Researcher: The binder covers a helical stretch and the neighboring strands of an EthD family reductase from Arthrobacter.

The target sequence is MHTLVVLFRQPRDPAAFRRHYRNVHLPLVRNIPGLRELRASEELRSAEEQPPYFALFEADFDDESAMQESLTTAEGQAANADIPRFATGGLTVFTYRN

The starting minibinder is SKVPEEQIDIALRLAEIMAEKKKGTKMGELIAKKLKELEELVASGDDSDETQIKILEVMNFLTFNITIPALSDPGILSEEDMADLRELQKYVFN

In silico complex, binder last:
């Protein structure tokens, strides 16, 4: 199992982020062929005064090759192209083997 | 505002490198297609806000899709190219 993680930083307009994320972005991600499981949160909490991240998702694929192939599909391209439409505060991407 | 030329140059170079490294794969084809799109936007010479936004959108797309194999395929990029990718990520994802 290979997992793609995206951590979103504080957006310029949190309410606009949440509306687009819920109603547009996450549905696009759910349509990606080969996606096994999606875990997402809009309520990240931290003991730090200035939490570094606002939201996240984790997307599971069978392996590294399956992940790359899934991201090249029309659905994967659409999800990727959507990111700058709401991720105004920036993001961090990493992957891990699960 | 205008996307810095040095960041565009990094994106173009890394996209070309990764498209070649992934040649014959769907990921390599996708990167090559978007590389061509970025080249056309830059070659237009159009400094309008609309074109700068499109450049950033294509650079965002490229940076994400270069990052995936850079993280997943051990050693596919040199340490020098990985350092350039981190610089590009700071600009594009920040």
């Amino acid at each position: 199992m290979h997992t793609l993680v995206v951590l979103f930083r504080q957006p310029r307009d949190p309410a606009a982020f949440r509306r687009h994320y819920r109603n547009v972005h996450l549905p696009l991600v759910r349509n990606i062929p080969g996606l096994r499981e999606l875990r997402a949160s809009e309520e990240l909490r931290s003991a730090e005064e200035q939490p570094p991240y606002f939201a996240l998702f984790e997307a599971d694929f069978d392996d590294e090759s399956a992940m790359q192939e899934s991201l090249t599909t029309a659905e994967g391209q659409a999800a990727n192209a959507d990111i700058p439409r709401f991720a105004t505060g920036g993001l961090t991407v990493f992957t891990y083997r699960n | 505002s205008k996307v810095p030329e040095e960041q565009i140059d990094i994106a173009l170079r890394l996209a070309e490198i990764m498209a070649e490294k992934k040649k014959g794969t769907k990921m390599g084809e996708l990167i090559a297609k978007k590389l061509k799109e970025l080249e056309e936007l830059v070659a237009s010479g159009d400094d309008s806000d609309e074109t700068q936004i499109k450049i950033l959108e294509v650079m965002n797309f490229l940076t994400f899709n270069i990052t995936i194999p850079a993280l997943s395929d051990p050693g596919i990029l040199s340490e020098e190219d990985m350092a350039d990718l981190r610089e590009l990520q700071k600009y594009v994802f920040n």

What kind of evidence do we have?

Modeller: Structures and outcomes are computed, not measured, so every effect on binding reflects a model's judgment of the interface. Each candidate is compared with the template, the best design so far.

Researcher: Binder F93, in helix 4, rests against target L91 and shares a backbone hydrogen bond with it. What does F93E do?

Modeller: It ranks lower. Glutamate still touches L91 and forms a salt bridge with target R9, but the backbone bond disappears. The charge pair apparently cannot replace that bond and the ring.

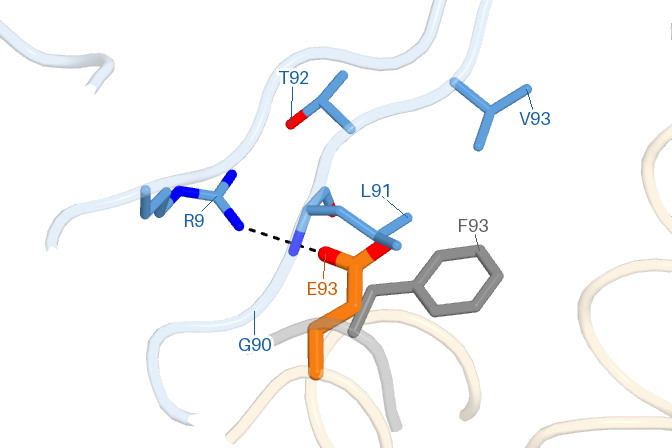
F93E near target R9 and L91, with the old side chain gray, the new one orange and target residues blue. Throughout, dashed lines are the polar contacts of just the one model drawn; only those that persist from model to model count as bonds in the text.

Researcher: In helix 2, binder L30 lies against target T72 and Q77. How does L30S fare?

Modeller: Predicted affinity is much lower. Serine hydrogen-bonds to Q77 but leaves T72, probably exposing a surface that leucine covered.

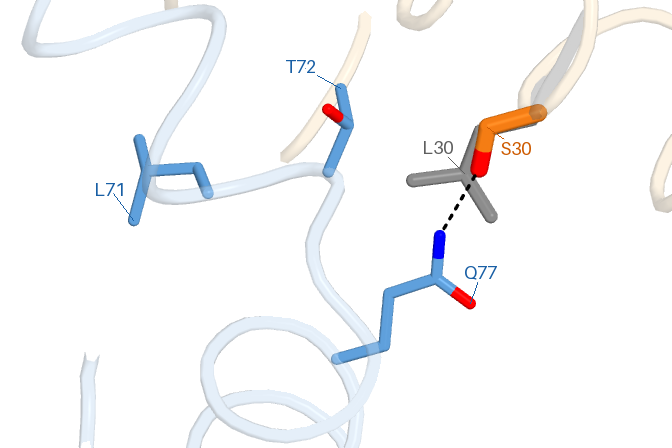
L30S beside target L71, T72 and Q77.

Researcher: The binder's L71, in helix 3, contacts target F94. What about L71V?

Modeller: The ranking hardly moves, and the template stays. Valine loses F94 and only grazes target T95, suggesting that the F94 contact contributes little.

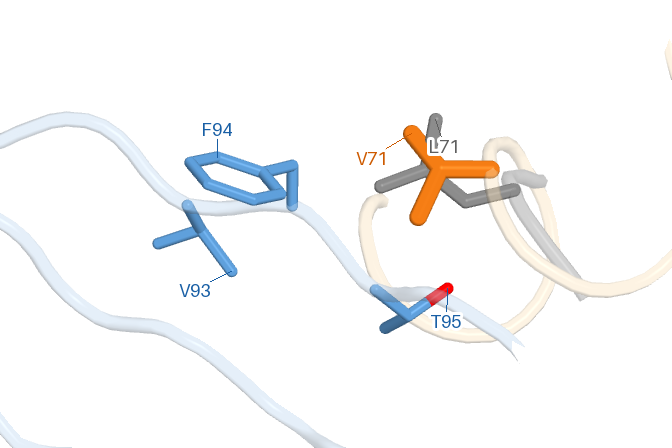
L71V near target V93, F94 and T95.

Researcher: What if F93I replaces the ring that sits against target L91?

Modeller: The calculation strongly disfavors it. Isoleucine touches target A87, G90 and L91, yet the backbone bond is lost, as with glutamate. Hydrophobicity alone seems insufficient, and phenylalanine's shape may help align the backbones.

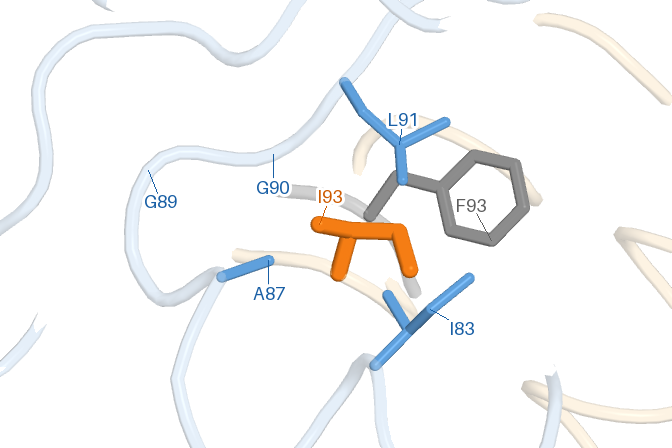
F93I near target A87, G90 and L91, with the old binder overlaid on the new pose.

Researcher: Binder M27, in helix 2, leans on target Q68 and T72. What happens with M27H?

Modeller: This substitution is predicted to destabilize the complex. Histidine keeps both contacts and adds a hydrogen bond to Q68, while binder F64 loses target I83. Flexible, nonpolar methionine may simply fit better.

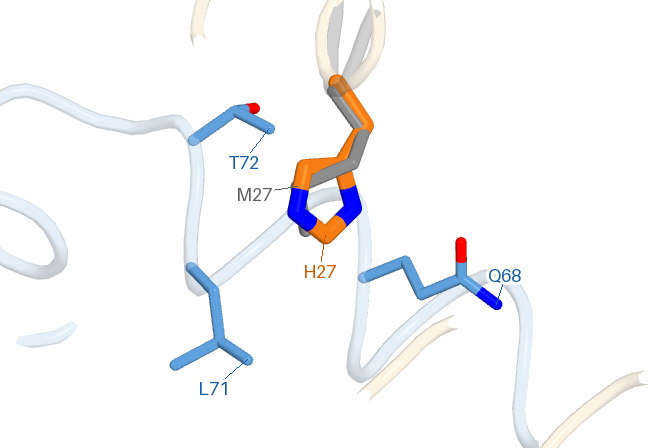
M27H beside target Q68 and T72.

Researcher: Its neighbor K26 touches target T72 and forms a salt bridge with target E69. And K26L?

Modeller: That candidate ranks lower. Leucine retains T72 but has no charge to pair with E69, which likely explains the drop.

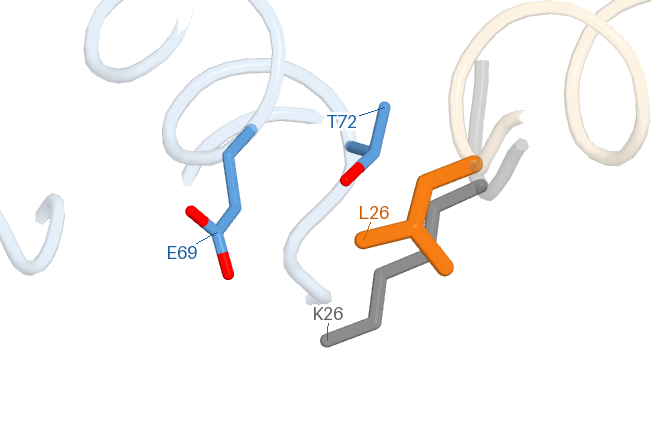
K26L near target E69 and T72.

Researcher: How does L71I compare with the binder's leucine against target F94?

Modeller: Predicted affinity is about the same, so leucine stays. Isoleucine preserves the F94 contact, and the position seems indifferent among these aliphatic side chains.

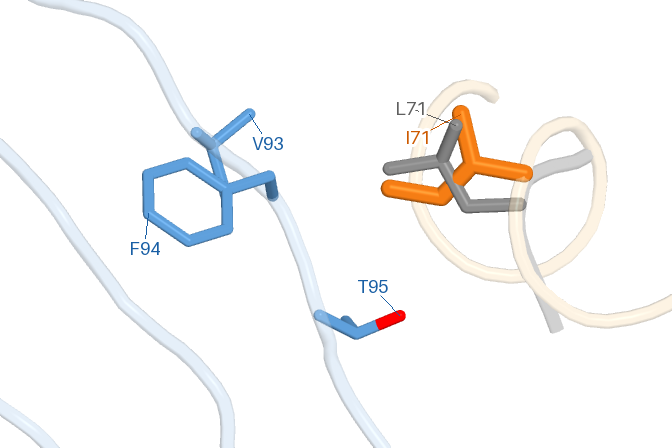
L71I beside target F94 and T95.

Researcher: Take L30F, where leucine meets target T72 and Q77.

Modeller: It is computed to be unfavorable. The ring keeps both partners, but contacts shift elsewhere: binder I68 gains target M67, for example, while binder F64 loses target I83. The extra bulk may alter how the binder sits.

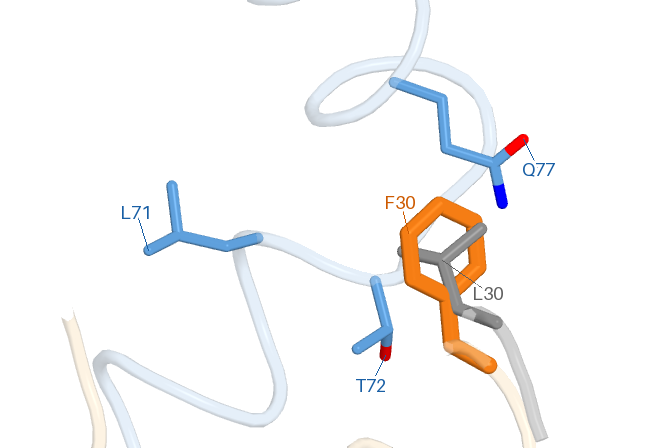
L30F against target T72 and Q77.

Researcher: And L30N, at that same contact with T72 and Q77?

Modeller: It ranks far lower. Asparagine hydrogen-bonds to the T72 backbone but gives up leucine's packing, and the salt bridge from binder K26 disappears. Similar size seems little help without a nonpolar surface.

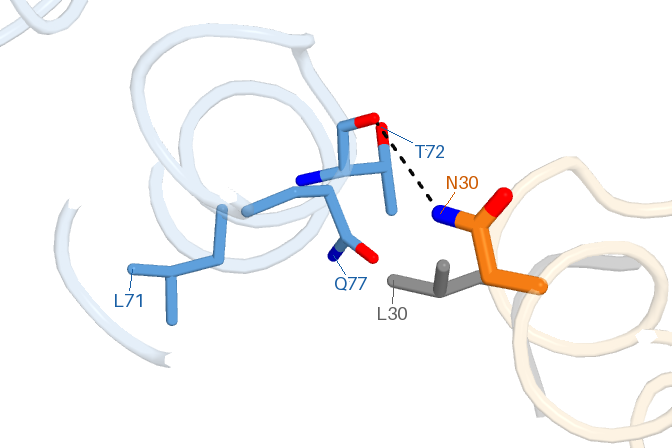
L30N near target T72 and Q77.

Researcher: Binder F61, in helix 3, covers target Q77, N80 and A81. What does F61Y do?

Modeller: The calculation disfavors it. Tyrosine touches and hydrogen-bonds to Q77, but loses N80 and A81, and binder K26 again loses its salt bridge. Accommodating the hydroxyl may displace the ring.

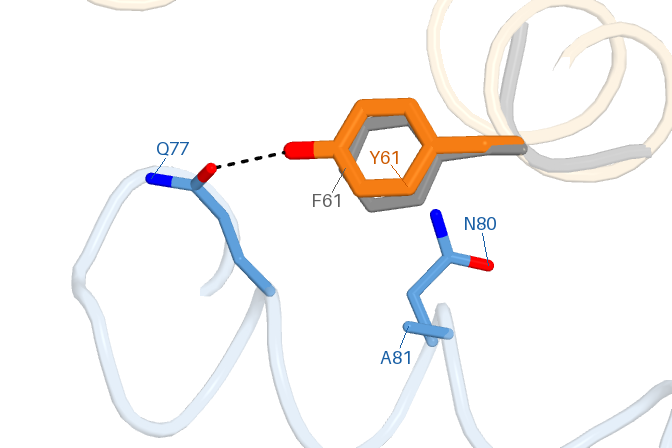
F61Y beside target Q77, N80 and A81.

Researcher: Next door, binder N60 touches target P84. How does N60H fare?

Modeller: It is predicted to stabilize the complex and becomes the template. Histidine contacts both I83 and P84, probably covering this nonpolar patch better than asparagine. Binder F64 also reaches target V6, and binder S72 hydrogen-bonds to target Q68.

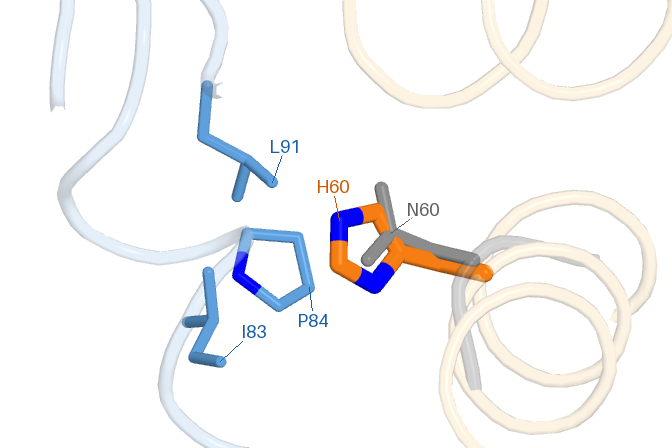
N60H near target I83 and P84.

Researcher: With H60 in place, binder L30 still meets target T72 and Q77. What about L30Q?

Modeller: Predicted affinity is far lower. Glutamine keeps both contacts and bonds to the T72 backbone, but binder F61 and F64 lose some packing. Burying a polar amide here is probably costly.

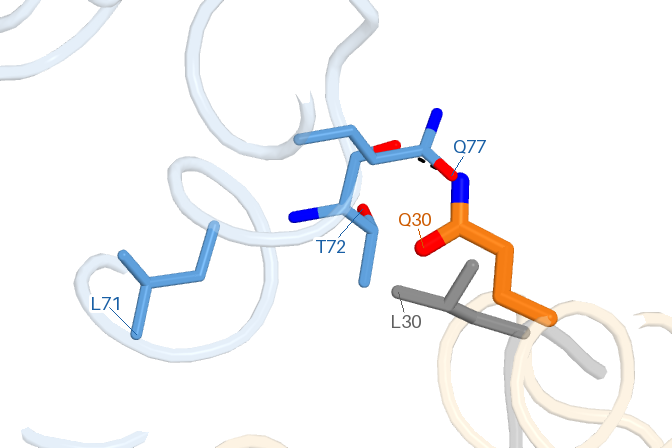
L30Q beside target T72 and Q77.

Researcher: And L30R in place of the leucine against those residues?

Modeller: It is computed to be highly unfavorable. Arginine makes the same contacts and backbone bond as glutamine, and F61 and F64 again lose packing. A long, charged side chain seems ill-suited to a site that prefers compact nonpolar bulk.

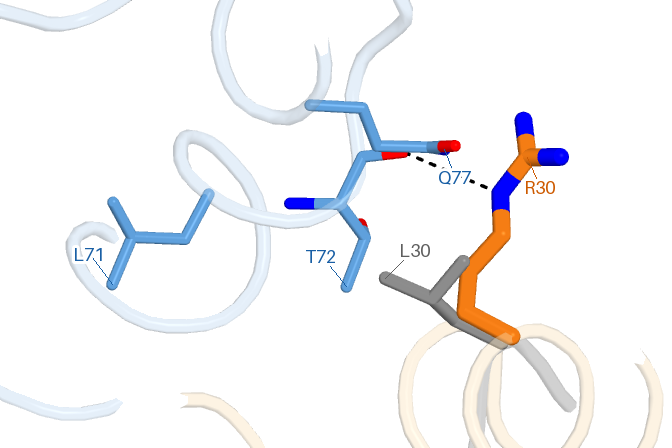
L30R near target T72 and Q77.

Researcher: Binder N65, in helix 3, only brushes target L71 and N80. What happens with N65Y?

Modeller: The calculation favors it, and it joins H60 in the template. Tyrosine nestles against target L71, T72 and N80 and hydrogen-bonds to the backbone at L71 and G76. It likely fills underused space while satisfying its hydroxyl, outweighing binder F61's loss of N80 and A81.

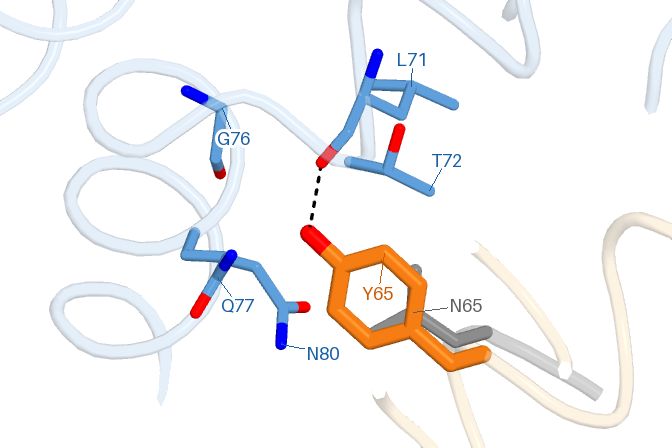
N65Y among target L71, T72, G76, Q77 and N80.

Researcher: Binder F61 now touches just target Q77. How does F61Q do?

Modeller: The ranking is essentially unchanged, so phenylalanine stays. Glutamine contacts target A81 instead, while binder Y65 loses its contact and bond with target L71. The ring at 61 seems dispensable in this template, though the contacts don't explain why Y65's losses are tolerated.

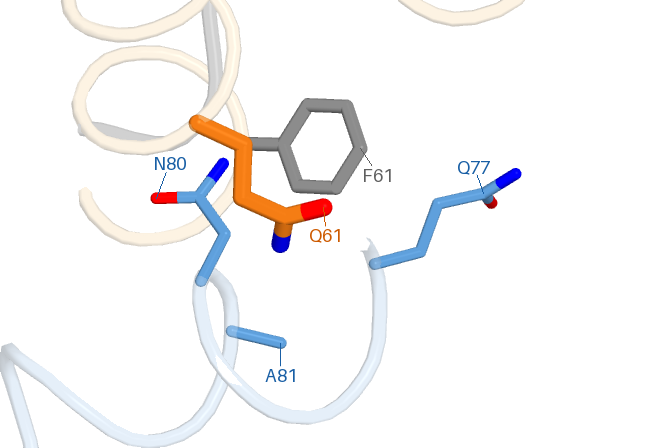
F61Q near target Q77, N80 and A81.

Researcher: Binder S72, in helix 3, hydrogen-bonds to target Q68. What about S72E?

Modeller: The calculation is neutral, and serine stays. Glutamate bonds to target H2 and T95 and touches E64, M67 and T95, while binder D73 takes over bonding to Q68. Desolvating a charge near the acidic E64 may offset those gains.

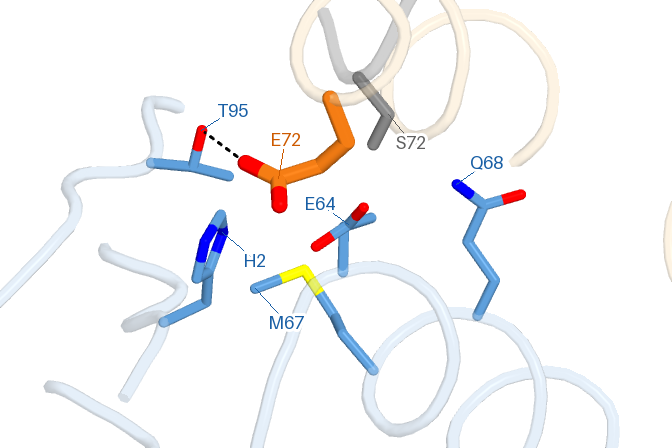
S72E among target H2, E64, M67, Q68 and T95.

Researcher: Which design comes out best overall?

Modeller: The one carrying N60H/N65Y, which ranks far higher than the start and has a confidently predicted interface.

Its sequence is SKVPEEQIDIALRLAEIMAEKKKGTKMGELIAKKLKELEELVASGDDSDETQIKILEVMHFLTFYITIPALSDPGILSEEDMADLRELQKYVFN

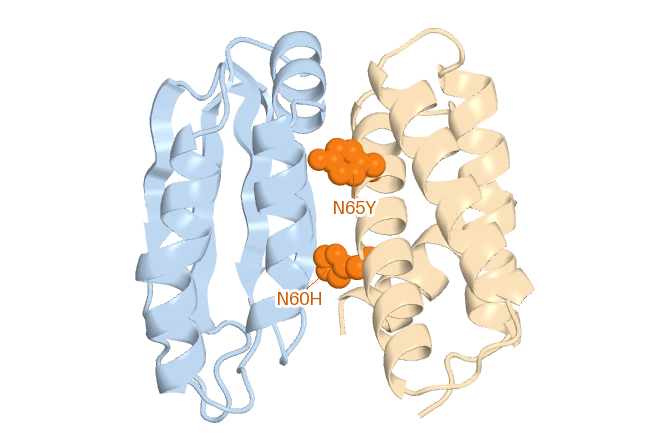
The final complex, with the target pale blue, the binder pale orange and the side chains at N60H/N65Y as orange spheres.

Researcher: So what does this target want from a binder?

Modeller: The predictions favor close packing along the target's helical surface. On the binder, that means histidine at 60 against target I83 and P84, and tyrosine at 65, whose ring fills space while its hydroxyl reaches the target backbone. They favor leucine at 30 against target T72 and Q77, methionine at 27, and phenylalanine at 93 with its backbone bond to target L91.

Lysine at 26 is preferred to leucine, although its salt bridge is absent from the final model. Binder F64 and I68 also contact the target's L71, but neither is tested by substitution. Positions 71 and 72 tolerate the changes tried, and 61 accepts glutamine once H60 and Y65 are present.

The predictions argue most strongly against polar or charged residues at 30 and isoleucine at 93. They also disfavor phenylalanine at 30, histidine at 27, glutamate at 93 and, in the starting design, tyrosine at 61. Here a new hydrogen bond or salt bridge seldom appears to repay the loss of a well-fitted nonpolar side chain.